Nanobody variants against a PLP-dependent transferase

The target is a PLP-dependent transferase from Paratractidigestivibacter faecalis.

Target sequence, possibly a single domain of the protein: MGAPSNNAAQFGPLVAVAAGGPPLDRLAELAESMPAGEWRARSDAAQAVACYLACHPRVAAVRYPGLTSDPDYQRASSTLRCGFGPWVDVCPAGGEKPGWLRLDVTDADASAWVYRLEELLAER

Starting nanobody, numbered sequentially rather than by an antibody scheme: QLQLVESGGGLVQAGGSLRLSCTASGSTGQAGWFRQGPGKEREFVAYINGYGDSTRYADSVKGRFTISRDNAKNTLYLQMNSLKSEDTAVYYCAAKGWYPNTIGVWGKGTRVTVSS

Predicted structure:
């Protein structure tokens, strides 16, 4: 049994996921399961993180329903309330095992997330 | 092979304004500005989508900085107003190519120094 790739572990609470972006039905359920203030705070942080990743040269692709270029933006805008949720999917450029990783952005400061991600992406 | 060249940096007094430009060698998609201050890690400043109709800013610059683009000239801009000493940094543009999975690039950077 070989060791898994360490890219997910280096980004904190990252999970390897299939392509397709954060599932809107699961996001809707998550929104109902937490206080509205927490949902907004995590959504705002995730939006900033998604924008940062979307233009970063070491990131091949981003899926976040709050990005206007995302295929789910229109549907997410009509089905999610008070934010687009805390899940940002990222495909790092040039990895040995390409694939999608899901960031579960906590209610931490978006700047702290950006600094941590910049360090990890710069090392690659 | 996309290339980016920044210009417009310089020395400016606090409260002043500067406009940075980033000229690309071809069409770009999602793009942004980043900066790295003395002794600090690189940080996000501003984001713009390929069409130019969606923007986002770091909290520290919101209300003072404006990102824009002129796709006919393959040029990105950062208008910086009400500059503060903490805005002193080397400013980098970054852009992806238009197509999915295109590797993005950094510019070489342009220095902005805000004096008090």
């Amino acid at each position: 049994m070989g060791a898994p790739s360490n890219n997910a572990a280096q980004f904190g609470p990252l999970v390897a996921v299939a392509a397709g972006g954060p599932p809107l039905d699961r996001l809707a359920e998550l929104a109902e399961s937490m206080p509205a203030g927490e949902w907004r705070a995590r959504s705002d942080a995730a939006q900033a993180v998604a924008c940062y990743l979307a233009c970063h040269p070491r990131v091949a692709a981003v899926r976040y329903p709050g990005l206007t270029s995302d295929p789910d933006y229109q549907r997410a805008s009509s089905t999610l309330r008070c934010g687009f949720g805390p899940w940002v999917d990222v495909c790092p450029a040039g990895g040995e095992k390409p694939g999608w990783l899901r960031l579960d952005v906590t209610d931490a400061d978006a700047s702290a997330w950006v600094y941590r991600l910049e360090e990890l992406l710069a090392e690659r | 092979q996309l290339q980016l060249v920044e210009s417009g940096g310089g020395l400016v007094q606090a409260g002043g304004s500067l406009r940075l430009s980033c000229t690309a060698s071809g069409s770009t998609g999602q793009a942004g500005w980043f900066r790295q201050g003395p002794g600090k890690e690189r940080e996000f400043v501003a984001y713009i989508n390929g069409y130019g109709d969606s923007t986002r800013y770091a909290d520290s610059v919101k209300g003072r900085f404006t990102i824009s683009r002129d796709n006919a000239k393959n040029t990105l801009y950062l208008q910086m107003n009400s500059l503060k000493s903490e805005d002193t940094a080397v400013y980098y543009c970054a852009a992806k190519g238009w197509y999915p999975n295109t590797i993005g690039v950094w510019g070489k950077g342009t220095r902005v120094t805000v004096s008090s």

Every structure and outcome here is predicted, and none rests on measurement.

1. What does A31I, in the nanobody's first binding loop (CDR1), do to the starting design? It is predicted to be strongly deleterious. Binder A31 only grazes target C55, and with isoleucine in its place the nanobody has no reliably modelled position on the target. A larger, branched side chain may disturb the local packing that presents this loop. A31 stays.

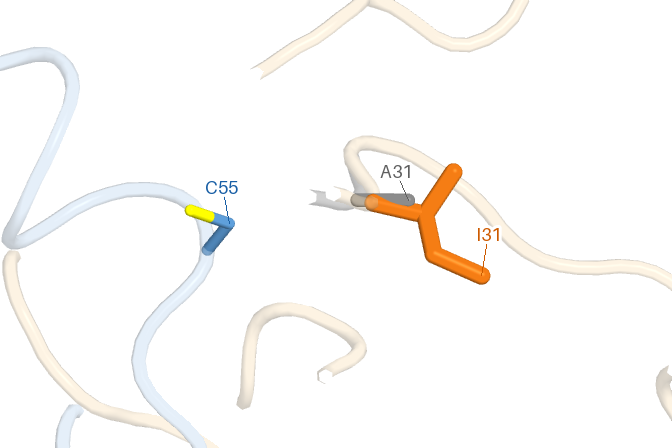
A31I near target C55, with the variant laid onto the earlier pose, the old side chain in gray, the new one in orange and the target residue in blue. Dashes in these pictures mark polar contacts in a single prediction; the text counts only contacts that most of the models share.

2. How does Y47R, at the start of the binder's CDR2, compare with the starting design? The variant is a far poorer predicted binder. Binder Y47 rests against target C51, A54 and C55, a largely nonpolar patch of helix, whereas the arginine variant yields no dependable complex. These small side chains probably suit a broad aromatic ring better than a flexible, charged group. The tyrosine is kept.

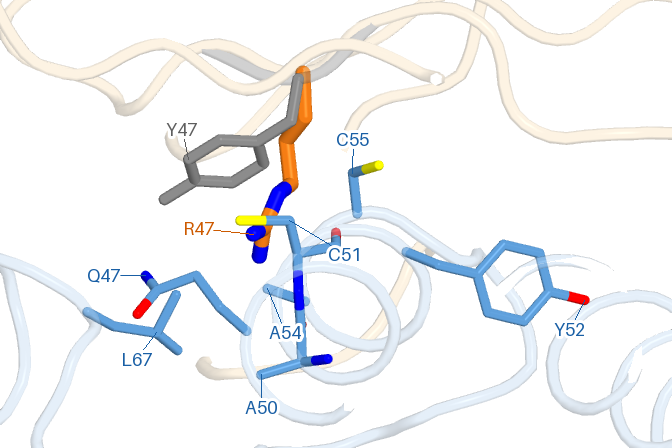
Y47R superimposed on the earlier pose, among target residues including C51, Y52, A54 and C55.

3. What follows from G32S/Y47H, which changes the end of CDR1 and puts a different ring at binder position 47? The pair is predicted to be severely damaging. Binder G32 lightly touches target C55, which binder Y47 also covers, and after the replacements the binding mode is uncertain. Serine may crowd that spot, or the smaller, more polar histidine may cover the helix less well, but the effects cannot be separated. The starting design remains the best design so far.

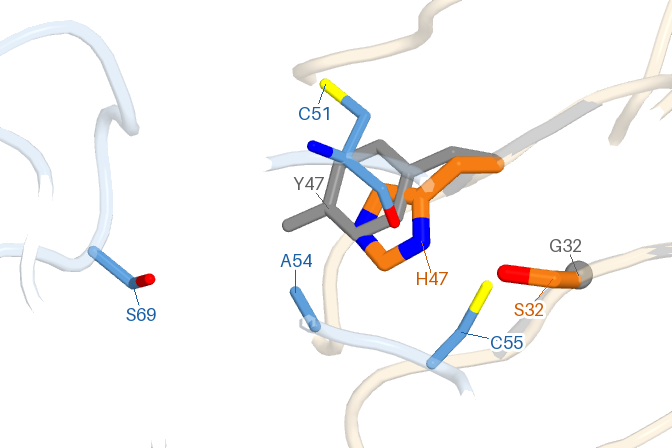
G32S/Y47H laid onto the earlier pose, with target C51, A54, C55 and S69.

4. What is the effect of G104Y, near the end of the binder's CDR3? This replacement is predicted to be highly deleterious and is not kept. Binder G104 makes marginal contact with target P57, a loop residue that also lies against binder A94 and W106. The tyrosine variant cannot be placed with confidence. Its ring may crowd the proline's surroundings, or CDR3 may need the backbone freedom of glycine.

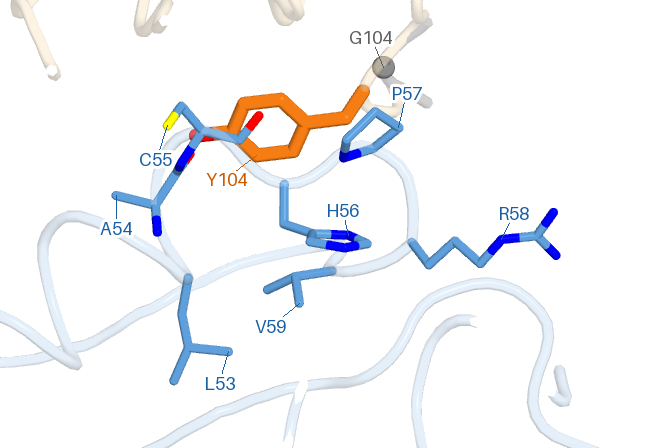
G104Y overlaid on the earlier pose, beside target residues L53 through V59.

5. How does the design fare with T102S, also in CDR3? The replacement is predicted to be beneficial. Serine keeps the hydroxyl of threonine and drops its methyl group, but neither residue makes a lasting contact with the target, so the contacts do not explain the gain. The T102S variant becomes the best design so far.

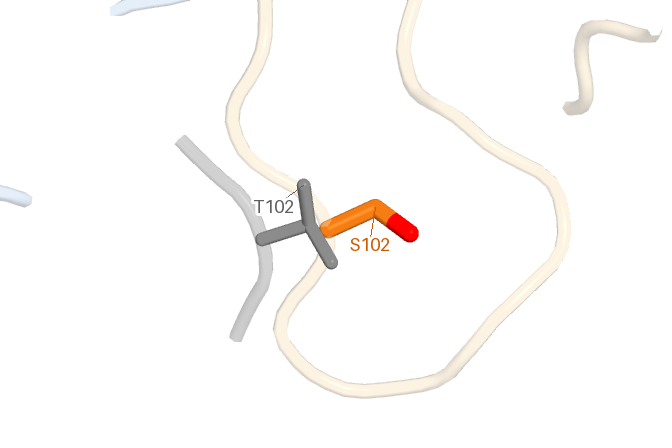
T102S in the binder, with no target residue near enough to be drawn.

6. With S102 in the binder, what does G104I do? It gives a much poorer predicted binder. Where glycine brushes target P57, isoleucine leaves the complex without a trustworthy arrangement. An aromatic and an aliphatic side chain both fare badly here, which suggests that small size or backbone flexibility is what matters. Binder G104 is retained.

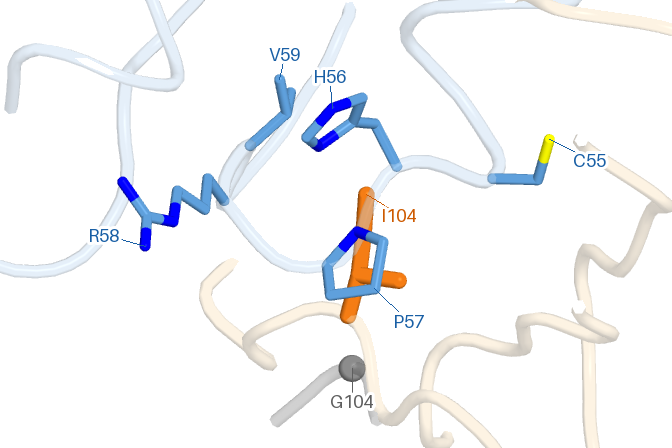
G104I laid onto the earlier pose, beside target residues C55 through V59.

7. What happens with R56Y/K96D, which replaces basic residues at the binder's CDR2 edge and in its CDR3? The combination is predicted to be deleterious and is set aside. Binder R56 hydrogen-bonds to the backbone of target D44 and lies along Q47, A48 and C51, while tyrosine keeps only the packing on Q47 and A48. Binder K96 hydrogen-bonds to the backbone of target A54, H56 and V59 and leans on C55, while aspartate merely skims A54. The nanobody shifts, separating its Q30, F34 and Y47 from target A54, H56 and C55, respectively. A plausible cause is that aspartate cannot donate hydrogen bonds to backbone carbonyls as lysine does, although neither replacement is tested alone.

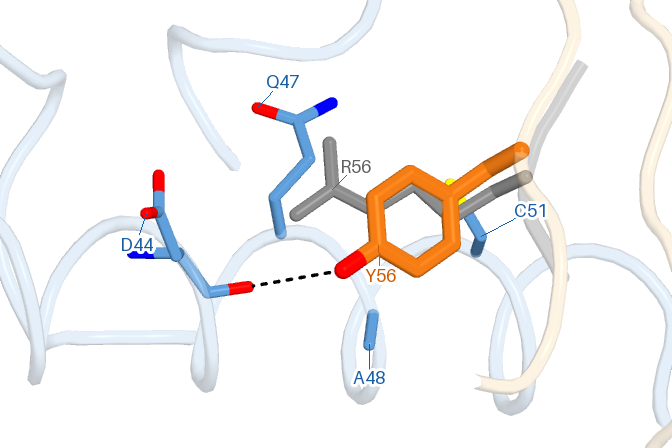
R56Y, shown with target D44, Q47, A48 and C51.

8. How does A31V/K96E, spanning CDR1 and CDR3, compare with the best design so far? It is a far poorer predicted binder, and neither replacement is carried forward. Beforehand, binder A31 just reaches target C55 and binder K96 bonds to the target backbone. Afterward, no convincing complex emerges. Valine may add unwelcome bulk, as isoleucine seems to, and glutamate would bring negative charge toward carbonyl oxygens. Either or both could be responsible.

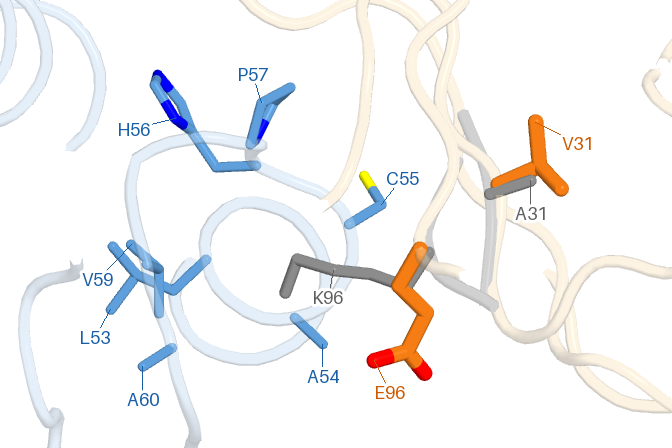
A31V/K96E superimposed on the earlier pose, with target residues including A54, C55, H56 and V59.

9. What comes of A95L, at the base of the binder's CDR3? Leucine here is predicted to be very damaging. Binder A95 has only a glancing contact with target C55, and the variant's placement on the target is unresolved. Because this position lies between binder A94 and K96, which both engage the target, extra bulk could unsettle those neighbours. The alanine stays.

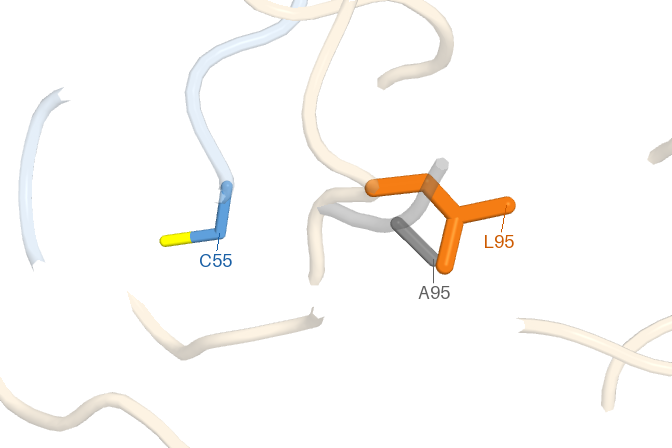
A95L overlaid on the earlier pose, near target C55.

10. What does Q30E/W98G do, adding an acid to CDR1 and removing a large ring from CDR3? Together the replacements are predicted to be advantageous. Binder E30 preserves the glutamine's packing against target A54 and adds a hydrogen bond to target S69, for which a carboxylate is a good acceptor. Neither tryptophan nor glycine at binder position 98 touches the target consistently. The new bond is a reasonable explanation, but an indirect effect of W98G cannot be excluded. Both join T102S in the best design so far.

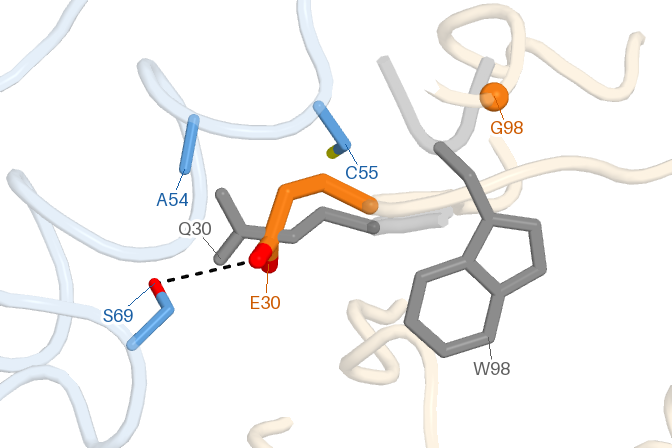
Q30E/W98G, shown with target A54, C55 and S69.

11. How does R56L, at the edge of CDR2, affect this design? The result is a better predicted binder. Binder R56 forms a salt bridge with target D44 and a hydrogen bond to its backbone. Leucine gives these up but still packs against target Q47, A48 and C51. Nonpolar coverage of the helix therefore seems to matter more than the charge pair, perhaps because arginine is costly to immobilize and strip of water. R56L is carried forward.

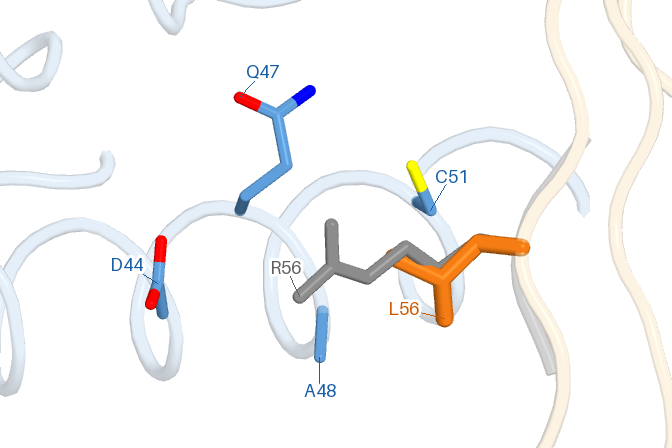
R56L beside target D44, Q47, A48 and C51.

12. What happens when leucine also replaces the CDR3 lysine, in K96L? This is predicted to be deleterious. In the best design so far, binder K96 hydrogen-bonds to the backbone of target A54 and V59. A leucine side chain cannot do so, and it instead lies against target C51, A54 and L67 in a different binding orientation. Consistent with the variants carrying aspartate or glutamate here, this suggests that the lysine's amino group holds the nanobody in register at the end of the target helix. The lysine is kept.

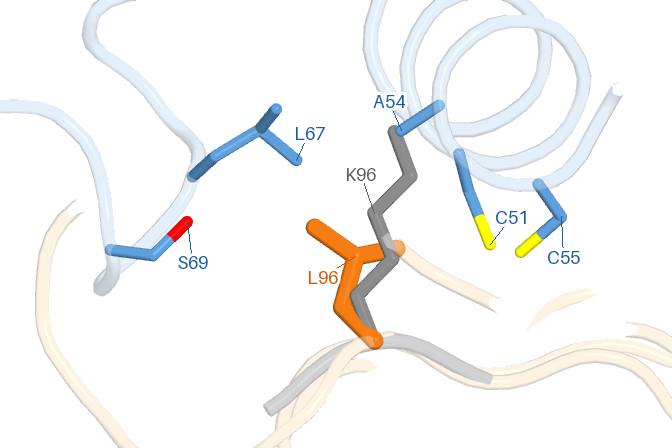
K96L with the old binder laid onto the new pose, showing target C51, A54, C55, L67 and S69.

13. What is the outcome of E30I in the binder's CDR1? The replacement is predicted to be severely damaging. Binder E30 both rests on target A54 and hydrogen-bonds to target S69, while the isoleucine variant has no well-defined binding mode. Glutamine and glutamate each support a modelled complex, so the position appears to favor a flexible side chain with a polar tip over a branched, hydrophobic one. E30 remains in the binder.

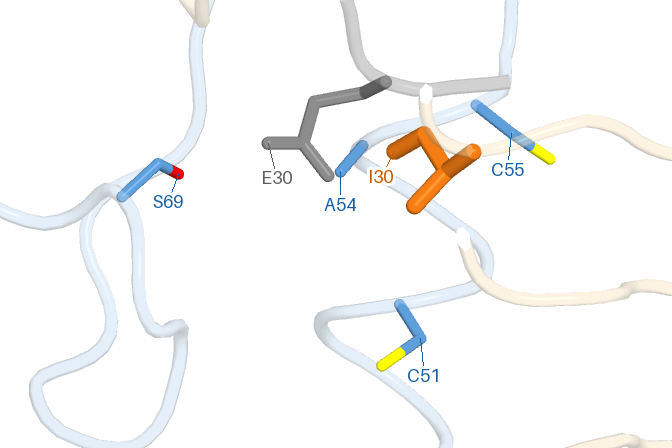
E30I, shown with target C51, A54, C55 and S69.

14. How does Y47L fare, exchanging the binder's aromatic ring for an aliphatic side chain? It makes a much poorer predicted binder. Tyrosine covers target C51 and C55, whereas leucine meets target A48 and C51 as the nanobody moves. Binder E30 gains packing on target L67 and hydrogen bonds to T68 but leaves A54, and binder F34 loses target C55 and H56. The new contacts apparently do not make up for those lost at the helix end, and hydrophobicity alone seems unable to stand in for tyrosine's shape and reach. Y47L is dropped.

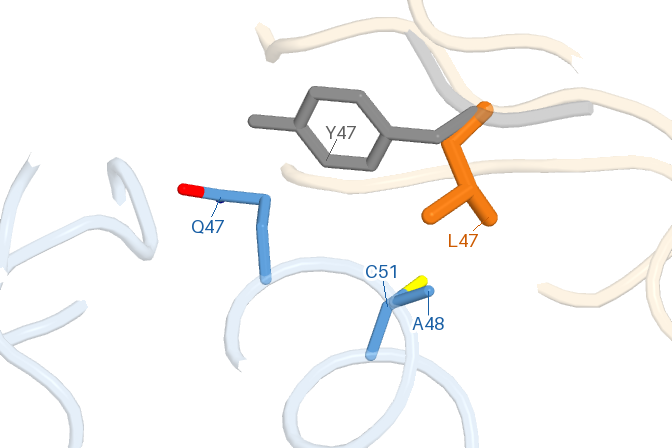
Y47L with the old binder laid onto the new pose, showing target Q47, A48 and C51.

15. What results from A31Y/L56V, which enlarges one binder side chain and shortens another? The pair is predicted to be strongly deleterious and is not adopted. Binder Y31, like alanine, only grazes target C55. Binder V56 keeps the leucine's contact with target A48 and C51 but no longer reaches Q47, and binder E30 comes away from target A54. Bulk at binder position 31 may displace its neighbour, and valine may cover too little of the helix, but this trial cannot apportion the loss.

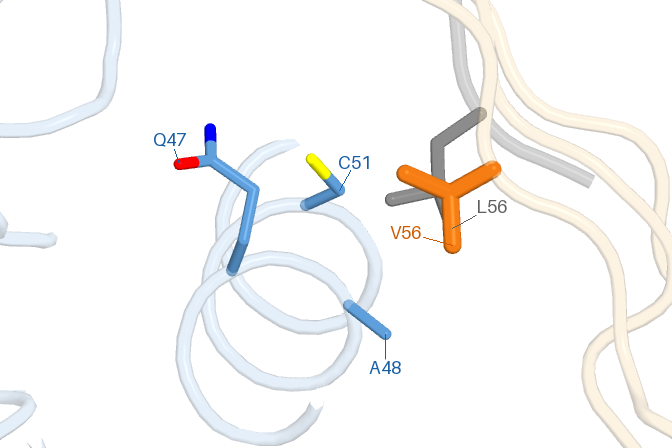
L56V beside target Q47, A48 and C51.

16. What does N49Y, in the binder's CDR2, do? It is predicted to be highly damaging. Binder N49 hydrogen-bonds to T68 in a target loop, and with tyrosine there is no reliable model of the complex. The much longer side chain probably cannot reproduce that close polar contact and may crowd the loop. The asparagine is retained.

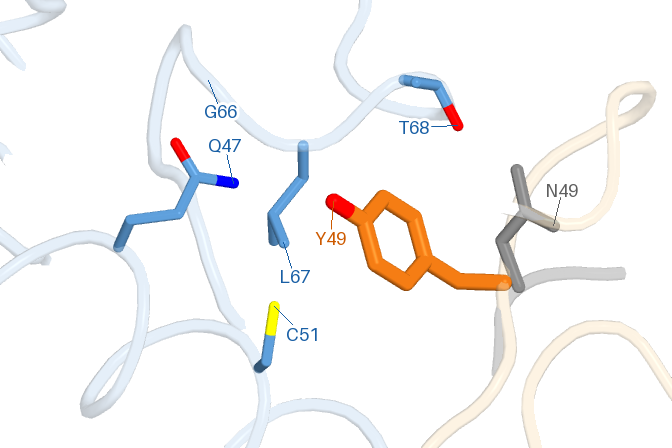
N49Y laid onto the earlier pose, with target Q47, C51, G66, L67 and T68.

The best design overall is the variant from trial 11, which carries Q30E/R56L/W98G/T102S. It is a far better predicted binder than the starting nanobody, and its interface is modelled with confidence.

Its sequence: QLQLVESGGGLVQAGGSLRLSCTASGSTGEAGWFRQGPGKEREFVAYINGYGDSTLYADSVKGRFTISRDNAKNTLYLQMNSLKSEDTAVYYCAAKGGYPNSIGVWGKGTRVTVSS

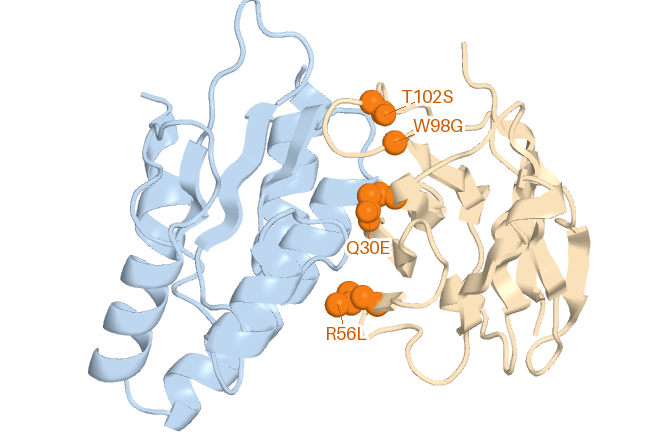
The whole final complex, with the target in pale blue, the binder in pale orange and the side chains that differ from the start as orange spheres.

For this target, the predictions favor a binder that covers the helix from Q47 to C55, and the loop after it, with aromatic and aliphatic side chains. Binder Y47 lies on target C51 and C55, and binder L56, preferred over arginine, lies on target Q47, A48 and C51. Binder F34 covers target Y52, C55 and H56, with binder F44 also meeting Y52. Target P57 sits against binder A94 and W106, and the tryptophan reaches target H56 as well.

Around this patch, the predictions favor specific polar partners: lysine at binder position 96 for the backbone of target A54 and V59, asparagine at 49 for target T68, and a flexible polar residue such as glutamate at 30 for target S69. Binder R42 adds a salt bridge to target E118. Its role, like those of binder F34, F44, A94 and W106, is inferred from the modelled structure alone, since no trial replaces these residues.

The predictions argue against bulky side chains at binder positions 31, 95 and 104, where small residues are preferred even though they scarcely touch the target. They also argue against replacing binder Y47 with arginine or leucine, and against trading the hydrogen bonds of binder E30, N49 or K96 for hydrophobic or aromatic bulk.